Side-chain swaps in a nanobody modelled against a DinB-like protein

The target was a DinB-like domain-containing protein from Acidobacteriota.

Target sequence: MADLLEALVQIKALAETPPRVAELLRLAPPDAWRRRPDQGVWTPVEVLAHLADAELFFGTRTRLVLTSERPFLQPFQGAVLAELAGYNSWPPAVAFERFRSRRVETLELLSSCSAAGLARVGVHPVRGETSVADLVALALAHDTDHVGQMRERLGIAVALDRGEAEAVWRR

Starting nanobody, numbered sequentially along the chain: EVQLVESGGGLVQTGGSLRLSCTASGSIFTNIELGWYRQVPGTQYELVAGITTSGSTNYEDSVKGRFTISRDNAKNTLYLQMNSLKPEDTGMYYCAGVDVTYLDLSWGQGTQVTVSS

Here is the predicted structure of the unmutated complex.
């Protein structure tokens, strides 16, 4: 459970993920985005496409919690969807724009939430009662994990140009 | 894809104990959030207990203080210690897991727990 202040900080942090992904898109050529590191391991573009589709589910779960009493937070099968939708065939710029635009919609929804709204709960398949604030924290952890995976699989050095990184983070 | 196999169910008298196990394969166990569901006859499936990748736990109110969920990452195994069992705990118990990377949900086939008077 996160208090109101922590939830607001985390919502602001969610807004920082798209600029970080945009930097990776700028730093790496398209062919690096489709290079499969090992059998059964997602390529960078598959990770990005997954972020885009996971954002659709995050936005849907949030809407359900805000509008229904204790809704079940329906899971989705991300690995099955990745194969079905052919994630590795997506142009990286298209995958990014889908993620970015969906994140904007989610952030607009969250900006309208009261403290009471952020405290409303749904029922997560294995976590049980899960508030909107908890969903924000989970999304942020999910973002952080996948940005790291993309950076590593693209072969981008961990140390970013400080000036560029600061400009992105200040937005 | 993760595969989940439960064991340890059975018949026990009121007040008794059982320990359920769920062994996971086919995925990195430390990336899986795990839980136990049950279906008591005539009711909906309910989450009995859950445990996150970091070890944080949650319990349904009627089992708090009687049931303990735990995980052993070295053995890729989830446990449910069930003490002070009551007839209303009778049901089919399922292991469920959500991979935090892919967000997939997987289910085991279930193990029967029967608590007699």
């Amino acid at each position: 459970m996160a208090d109101l202040l922590e939830a607001l900080v985390q919502i602001k942090a969610l807004a920082e993920t798209p600029p970080r992904v945009a930097e990776l898109l700028r730093l790496a050529p398209p062919d690096a985005w489709r290079r499969r590191p090992d059998q059964g391991v997602w390529t960078p573009v598959e990770v990005l496409a997954h972020l885009a589709d996971a954002e659709l589910f995050f936005g849907t779960r949030t809407r359900l919690v805000l509008t229904s009493e204790r809704p079940f937070l329906q899971p989705f099968q991300g690995a099955v969807l990745a194969e079905l939708a052919g994630y590795n065939s997506w142009p990286p710029a298209v995958a990014f724009e889908r993620f970015r635009s969906r994140r904007v919609e989610t952030l607009e929804l969250l900006s309208s939430c009261s403290a009471a709204g952020l405290a409303r709960v749904g029922v997560h398949p294995v976590r049980g009662e899960t508030s909107v604030a908890d969903l924000v924290a989970l999304a942020l952890a999910h973002d952080t994990d996948h940005v790291g995976q993309m950076r590593e699989r693209l072969g981008i050095a961990v140390a970013l140009d400080r000036g560029e990184a600061e400009a992105v983070w200040r937005r | 894809e993760v595969q989940l196999v439960e064991s340890g169910g059975g018949l026990v008298q009121t007040g008794g104990s059982l320990r359920l196990s769920c062994t996971a394969s086919g995925s990195i166990f430390t990336n899986i959030e795990l839980g136990w569901y049950r279906q008591v006859p005539g009711t909906q499936y309910e989450l009995v207990a859950g445990i996150t990748t970091s070890g944080s736990t949650n319990y349904e109110d009627s089992v708090k203080g009687r049931f303990t969920i735990s995980r052993d990452n070295a053995k890729n195994t989830l446990y449910l210690q069930m003490n002070s069992l009551k007839p209303e705990d009778t049901g089919m118990y399922y292991c469920a897991g959500v991979d935090v990377t892919y967000l997939d949900l997987s289910w085991g086939q279930g193990t029967q727990v029967t608590v007699s008077s």

All structures and effects described here were computed by comparing predicted interfaces, and none was measured.

The swap p.Ile51Phe, when placed in the starting design, which served as the first reference, shifted predicted binding sharply for the worse. Binder Ile51, in CDR2, had only grazed target Val126, and with phenylalanine the complex could not be modelled with confidence. So slight a contact does not explain the loss. This position usually faces the nanobody's core, where a rigid ring may have disturbed the support for CDR2.

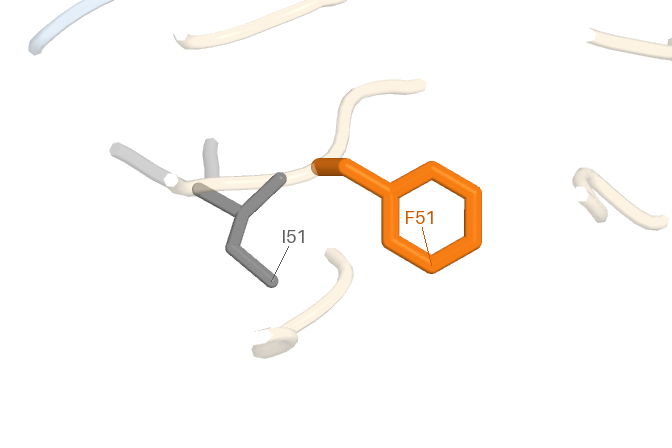
The p.Ile51Phe swap, with the old side chain in gray and the new in orange; target residues, blue in the close-ups, are too distant to be drawn here. In every panel, a dashed line is a polar contact in that particular model; the text follows the consensus of the predictions, so the two can differ.

Judged against the reference, the p.Asp104Leu variant's predicted hold on the target was much looser. Binder Asp104, in CDR3, had packed against target Gln77 and hydrogen-bonded to the backbone of Gly78 and Ala79 in a helix. The variant had no reliable docked structure. A carboxylate accepts hydrogen bonds from exposed backbone amides, and leucine, although similar in shape, cannot.

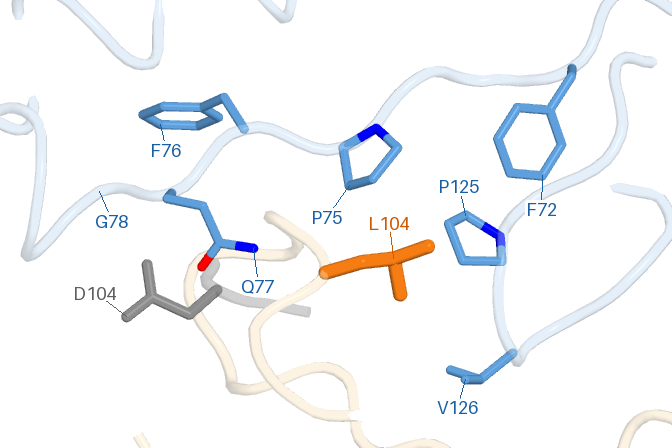
The p.Asp104Leu variant laid onto the earlier pose, with target residues including Phe76, Gln77 and Gly78.

For the p.Leu103Phe variant, the computed result was a large loss of binding relative to the reference. Binder Leu103, in CDR3, had nestled against target His50, Phe76 and His142, whereas the phenylalanine variant found no convincing placement. Both side chains are hydrophobic, so the likely difficulty was fitting a larger, flatter group into a space suited to leucine.

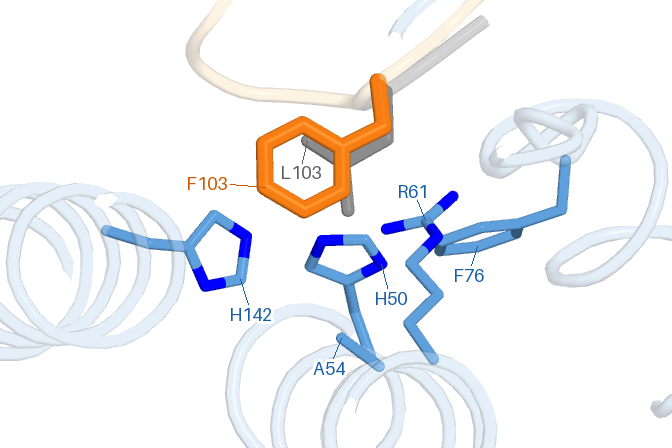
The p.Leu103Phe swap among target His50, Ala54, Arg61, Phe76 and His142.

Introducing p.Asp104Gln into the binder greatly decreased its predicted affinity, and left its position on the target uncertain. Glutamine can form hydrogen bonds, but it is neutral and one carbon longer than aspartate. Polarity alone thus seemed insufficient at the backbone of target Gly78 and Ala79, where reach and charge probably mattered too.

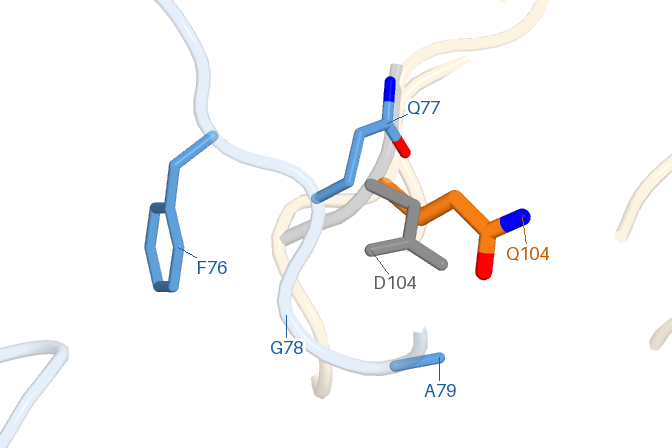
The p.Asp104Gln variant superposed on the earlier pose, beside target Phe76, Gln77, Gly78 and Ala79.

The predicted binding outcome for p.Leu105Phe, with the reference as the point of comparison, was a gain. Like the leucine before it, binder Phe105 in CDR3 lay against target Pro75 and Pro125 and made a backbone hydrogen bond to Gln77. Aromatic rings stack well on prolines, so phenylalanine may have covered these loop residues more fully. Elsewhere, binder Thr101 acquired a hydrogen bond to target Asp145, which may also have contributed. This variant became the reference.

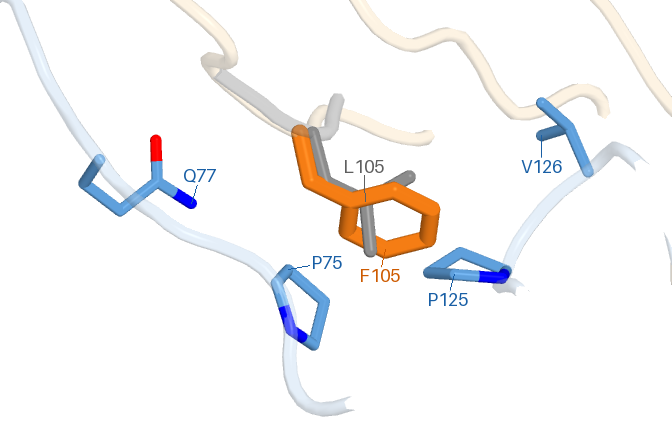
The p.Leu105Phe swap with target Pro75, Gln77, Pro125 and Val126.

Placed in the new reference, p.Val100Gly moved modelled binding in a strongly unfavorable direction. Binder Val100, in CDR3, had made only marginal contact with target His142, yet without its side chain no dependable complex emerged. The contact hardly accounts for this. Glycine allows far more backbone freedom than valine and may have loosened the loop that presents the following residues.

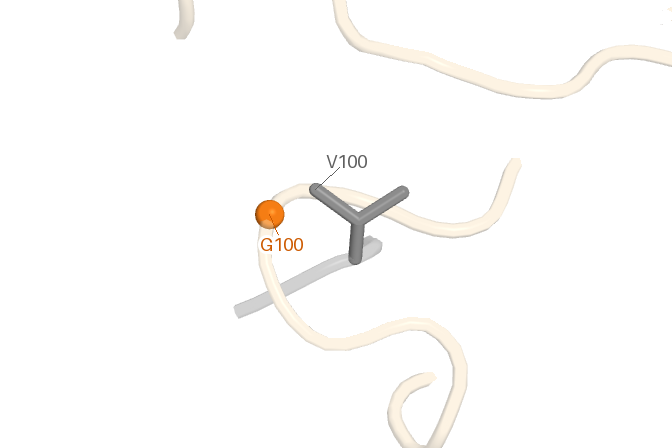
The p.Val100Gly swap, with no target residue near enough to be drawn.

When p.Asp104Leu was tried again, now alongside Phe105, the predicted grip on the target was far weaker than the reference's. In this background binder Asp104 rested on target Ala79 and still bonded to the backbone of Gly78 and Ala79. Leucine again left the docking unresolved, suggesting that the neighboring phenylalanine could not make up for those hydrogen bonds.

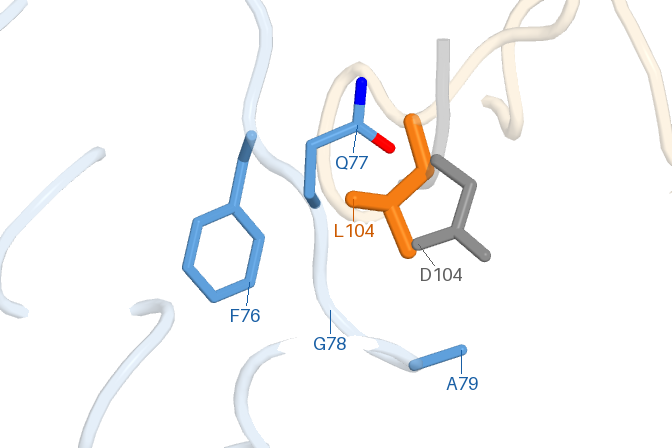
The p.Asp104Leu variant laid onto the earlier pose, next to target Phe76, Gln77, Gly78 and Ala79.

For the p.Phe105Tyr variant, predicted binding showed a loss relative to the reference. Binder Tyr105 kept the packing on target Pro75 and Pro125 and the backbone hydrogen bond to Gln77, so the contacts do not explain the difference. One possibility is that the added hydroxyl was partly shielded from water without gaining a partner.

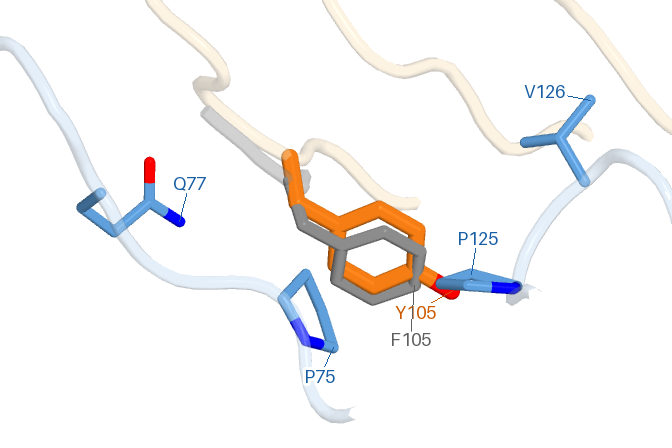
The p.Phe105Tyr swap near target Pro75, Gln77, Pro125 and Val126.

Introducing p.Glu33Ser lowered the binder's expected affinity steeply. Binder Glu33, in CDR1, had packed on target Val126 and Arg127 and formed a salt bridge with the arginine. With serine, the prediction settled on no trustworthy arrangement. Being short and uncharged, serine could replace neither the packing nor the charge pairing, which probably helped to secure this target loop.

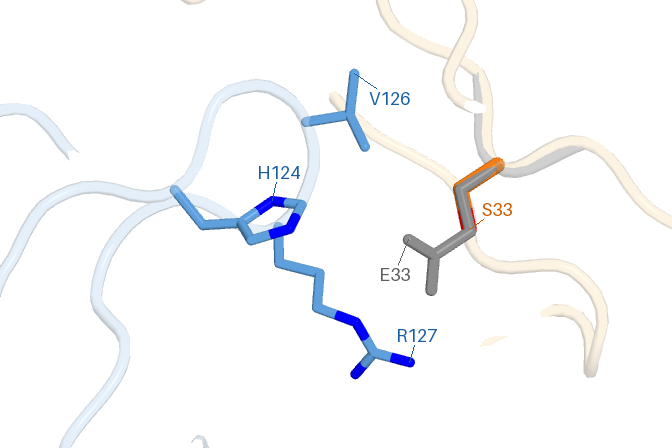
The p.Glu33Ser variant overlaid on the earlier pose, with target His124, Val126 and Arg127.

The computed outcome for p.Asn58Asp, set against the reference, was a large loss. Binder Asn58, in CDR2, had hydrogen-bonded to the backbone of target Val126 and Arg127, and the aspartate variant could not be docked with confidence. An acid might seem a good match for a nearby arginine, but asparagine can donate hydrogen bonds to backbone carbonyls, whereas charged aspartate can only accept them. The loss of that donor is the likely explanation.

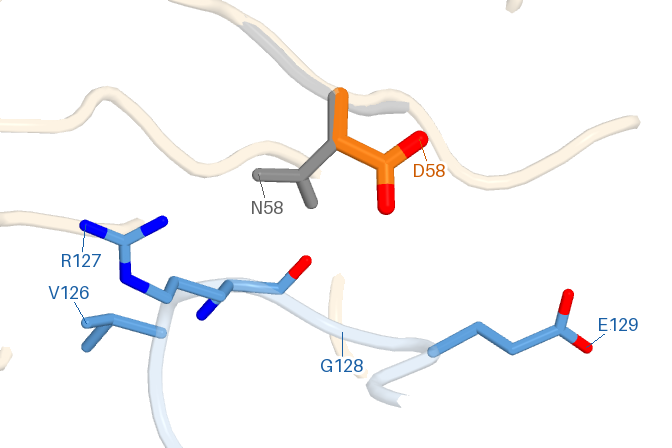
The p.Asn58Asp variant laid onto the earlier pose, beside target Val126, Arg127, Gly128 and Glu129.

The swap p.Leu103Tyr, when placed in the reference, shifted predicted binding very unfavorably. Binder Tyr103 still lay against target Phe76 and His142, but it touched Ala54 in place of His50. The longer side chain apparently could not sit where leucine had. Together with the phenylalanine result, this suggested that the site preferred a compact aliphatic group to an aromatic ring.

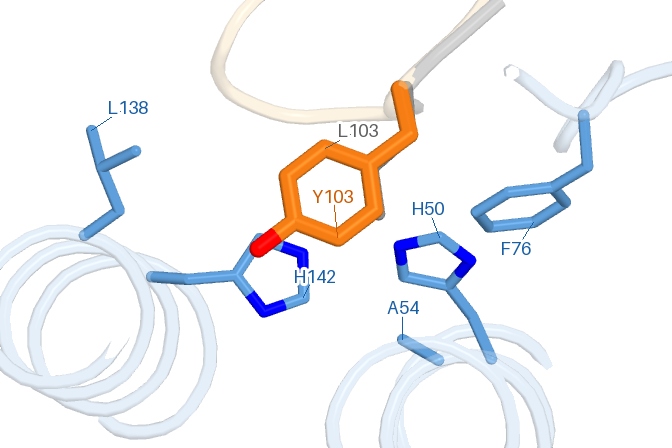
The p.Leu103Tyr swap among target His50, Ala54, Phe76, Leu138 and His142.

Judged against the reference, the p.Thr52Trp variant's modelled hold was much looser. Binder Thr52, in CDR2, had packed on target Arg127, and tryptophan yielded no credible binding arrangement. Although an indole ring can stack on arginine, Arg127 was already engaged by binder Glu33 and Asn58, and there may have been no room for so bulky a group.

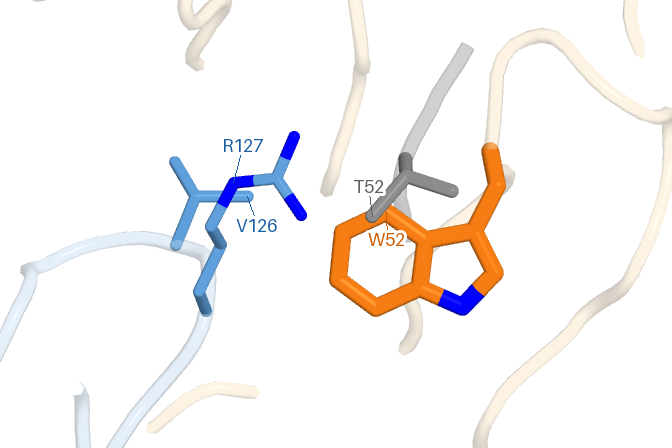
The p.Thr52Trp swap next to target Val126 and Arg127.

For the p.Asp104Thr variant, the predicted result was a heavy loss of binding relative to the reference, with no well-defined complex. Threonine is short and polar, but its hydroxyl presumably could not reproduce the carboxylate's bonds to the backbone of target Gly78 and Ala79. Leucine, glutamine and threonine all lack the negative charge, which pointed to a need for a short acidic side chain here.

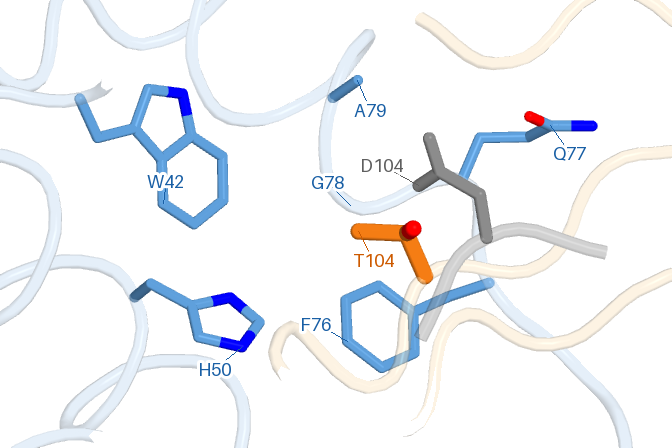
The p.Asp104Thr swap with target residues including Phe76, Gln77, Gly78 and Ala79.

Introducing p.Ile51Gln into the binder greatly reduced its computed affinity. Binder Gln51 brushed target Val126 just as isoleucine had, but binder Asn58 lost its hydrogen bond to the Val126 backbone. The effect therefore looked indirect. As both an aromatic and a polar replacement fared badly, isoleucine probably served to hold CDR2 in shape for its neighbors.

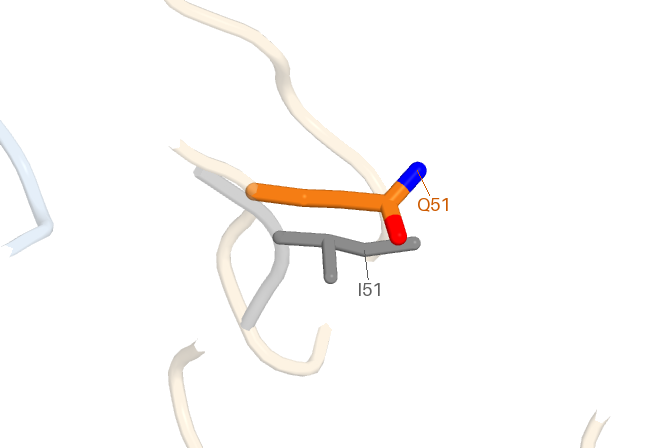
The p.Ile51Gln swap, with no target residue close enough to appear.

The predicted binding outcome for p.Phe105Asn, compared with the reference, was a large loss. The variant had no reliable placement, so the packing of binder Phe105 on target Pro75 and Pro125 had no clear counterpart. A small polar amide offers little nonpolar surface to proline rings, which probably made it a poor substitute.

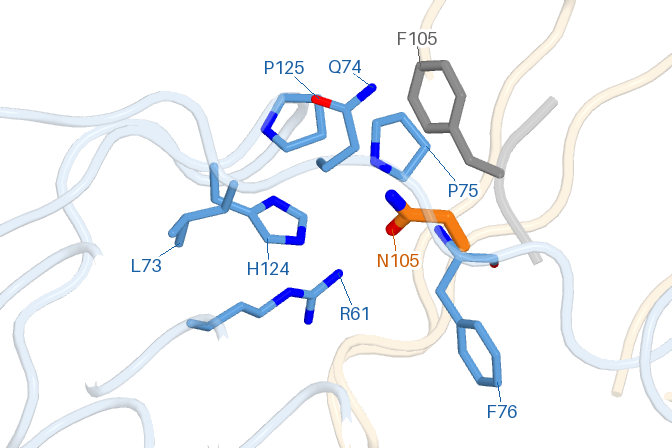
The p.Phe105Asn swap with target residues including Pro75, Phe76, His124 and Pro125.

Placed in the reference, p.Tyr102Arg shifted predicted binding favorably. Binder Tyr102, in CDR3, had packed on target Trp42. Arginine kept that contact, added a hydrogen bond to the backbone of Gly40, and restored a backbone-to-backbone bond with Gly78 seen in the starting design. Its long side chain can lie along a tryptophan while its tip donates hydrogen bonds, which plausibly outweighed the loss of the bond between binder Thr101 and target Asp145. This variant, carrying Arg102 and Phe105, became the reference.

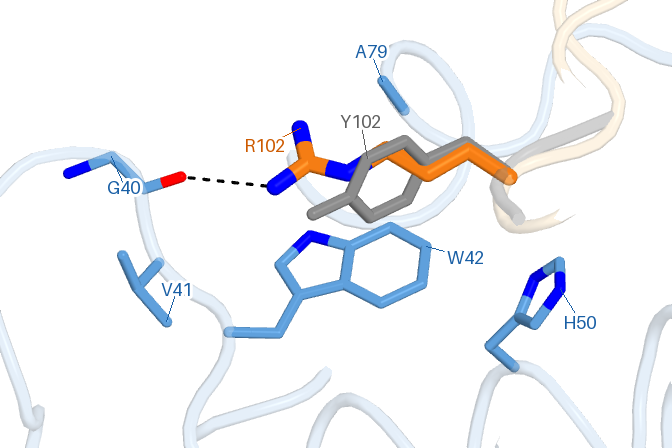
The p.Tyr102Arg swap with target Gly40, Val41, Trp42, His50 and Ala79.

Against this reference, the p.Phe105Ser variant's expected hold on the target was far looser. Binder Ser105 kept the backbone bond to target Gln77, gained a side-chain bond to the same residue and still touched Pro75, but it no longer reached Pro125. Nonpolar coverage of both prolines seemed to be worth more than an added hydrogen bond, consistent with phenylalanine having outranked every alternative tried here.

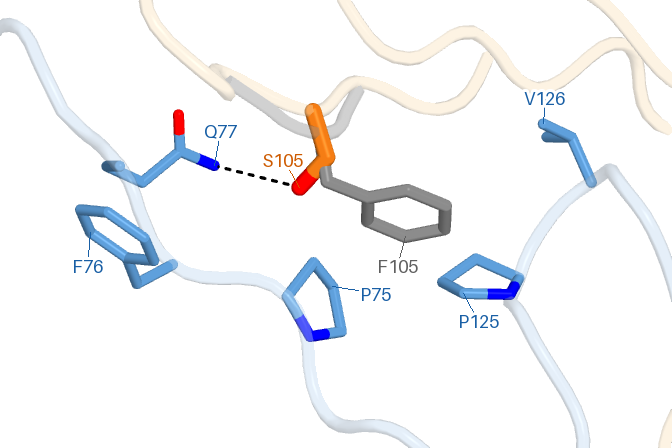
The p.Phe105Ser swap beside target Pro75, Phe76, Gln77, Pro125 and Val126.

For the p.Thr101Arg variant, the computed result was a gain in binding over the reference. Binder Thr101, in CDR3, had hydrogen-bonded through its backbone to target His50, His142 and His146. Arginine preserved those bonds, packed on His146 and formed a salt bridge with Asp145. It also came close to the like-charged target Arg153, but the new interactions on this helical surface apparently outweighed any repulsion. The swap was retained.

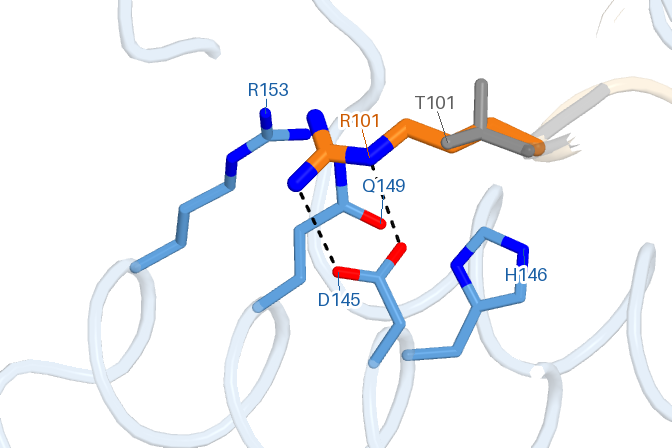
The p.Thr101Arg swap with target Asp145, His146, Gln149 and Arg153.

The best design overall was p.Thr101Arg + p.Tyr102Arg + p.Leu105Phe. Its interface was modelled with confidence, and its predicted binding was far better than that of the starting nanobody.

Final sequence: EVQLVESGGGLVQTGGSLRLSCTASGSIFTNIELGWYRQVPGTQYELVAGITTSGSTNYEDSVKGRFTISRDNAKNTLYLQMNSLKPEDTGMYYCAGVDVRRLDFSWGQGTQVTVSS

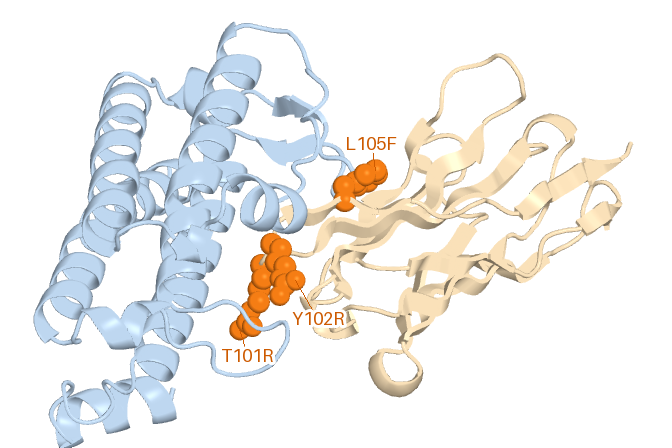
The whole final complex, with the target in pale blue, the binder in pale orange and the side chains that differ from the start as orange spheres.

The predictions favored a binder whose interface was carried by CDR3 positions 101 to 105, each with its own chemistry. They favored arginine at 101, reaching target Asp145, and arginine at 102, lying on Trp42 and bonding to Gly40. Position 103 was best served by leucine against target His50 and Phe76, position 104 by aspartate at the backbone of Gly78 and Ala79, and position 105 by a nonpolar ring spanning Pro75 and Pro125.

On the target loop from Pro125 to Arg127, the models favored keeping an acid at binder position 33, a small side chain at 52 and a hydrogen-bond donor at 58. Binder framework residues Tyr37 and Leu47, along with Val98 in CDR3, also contacted this loop but were never varied. The predictions argued against aromatic bulk at 52 and 103, neutral replacements at 33 and 104, an acid at 58 and polar groups at 105. They also favored leaving binder Ile51 and Val100 in place, since swapping either was costly despite its slight contact with the target.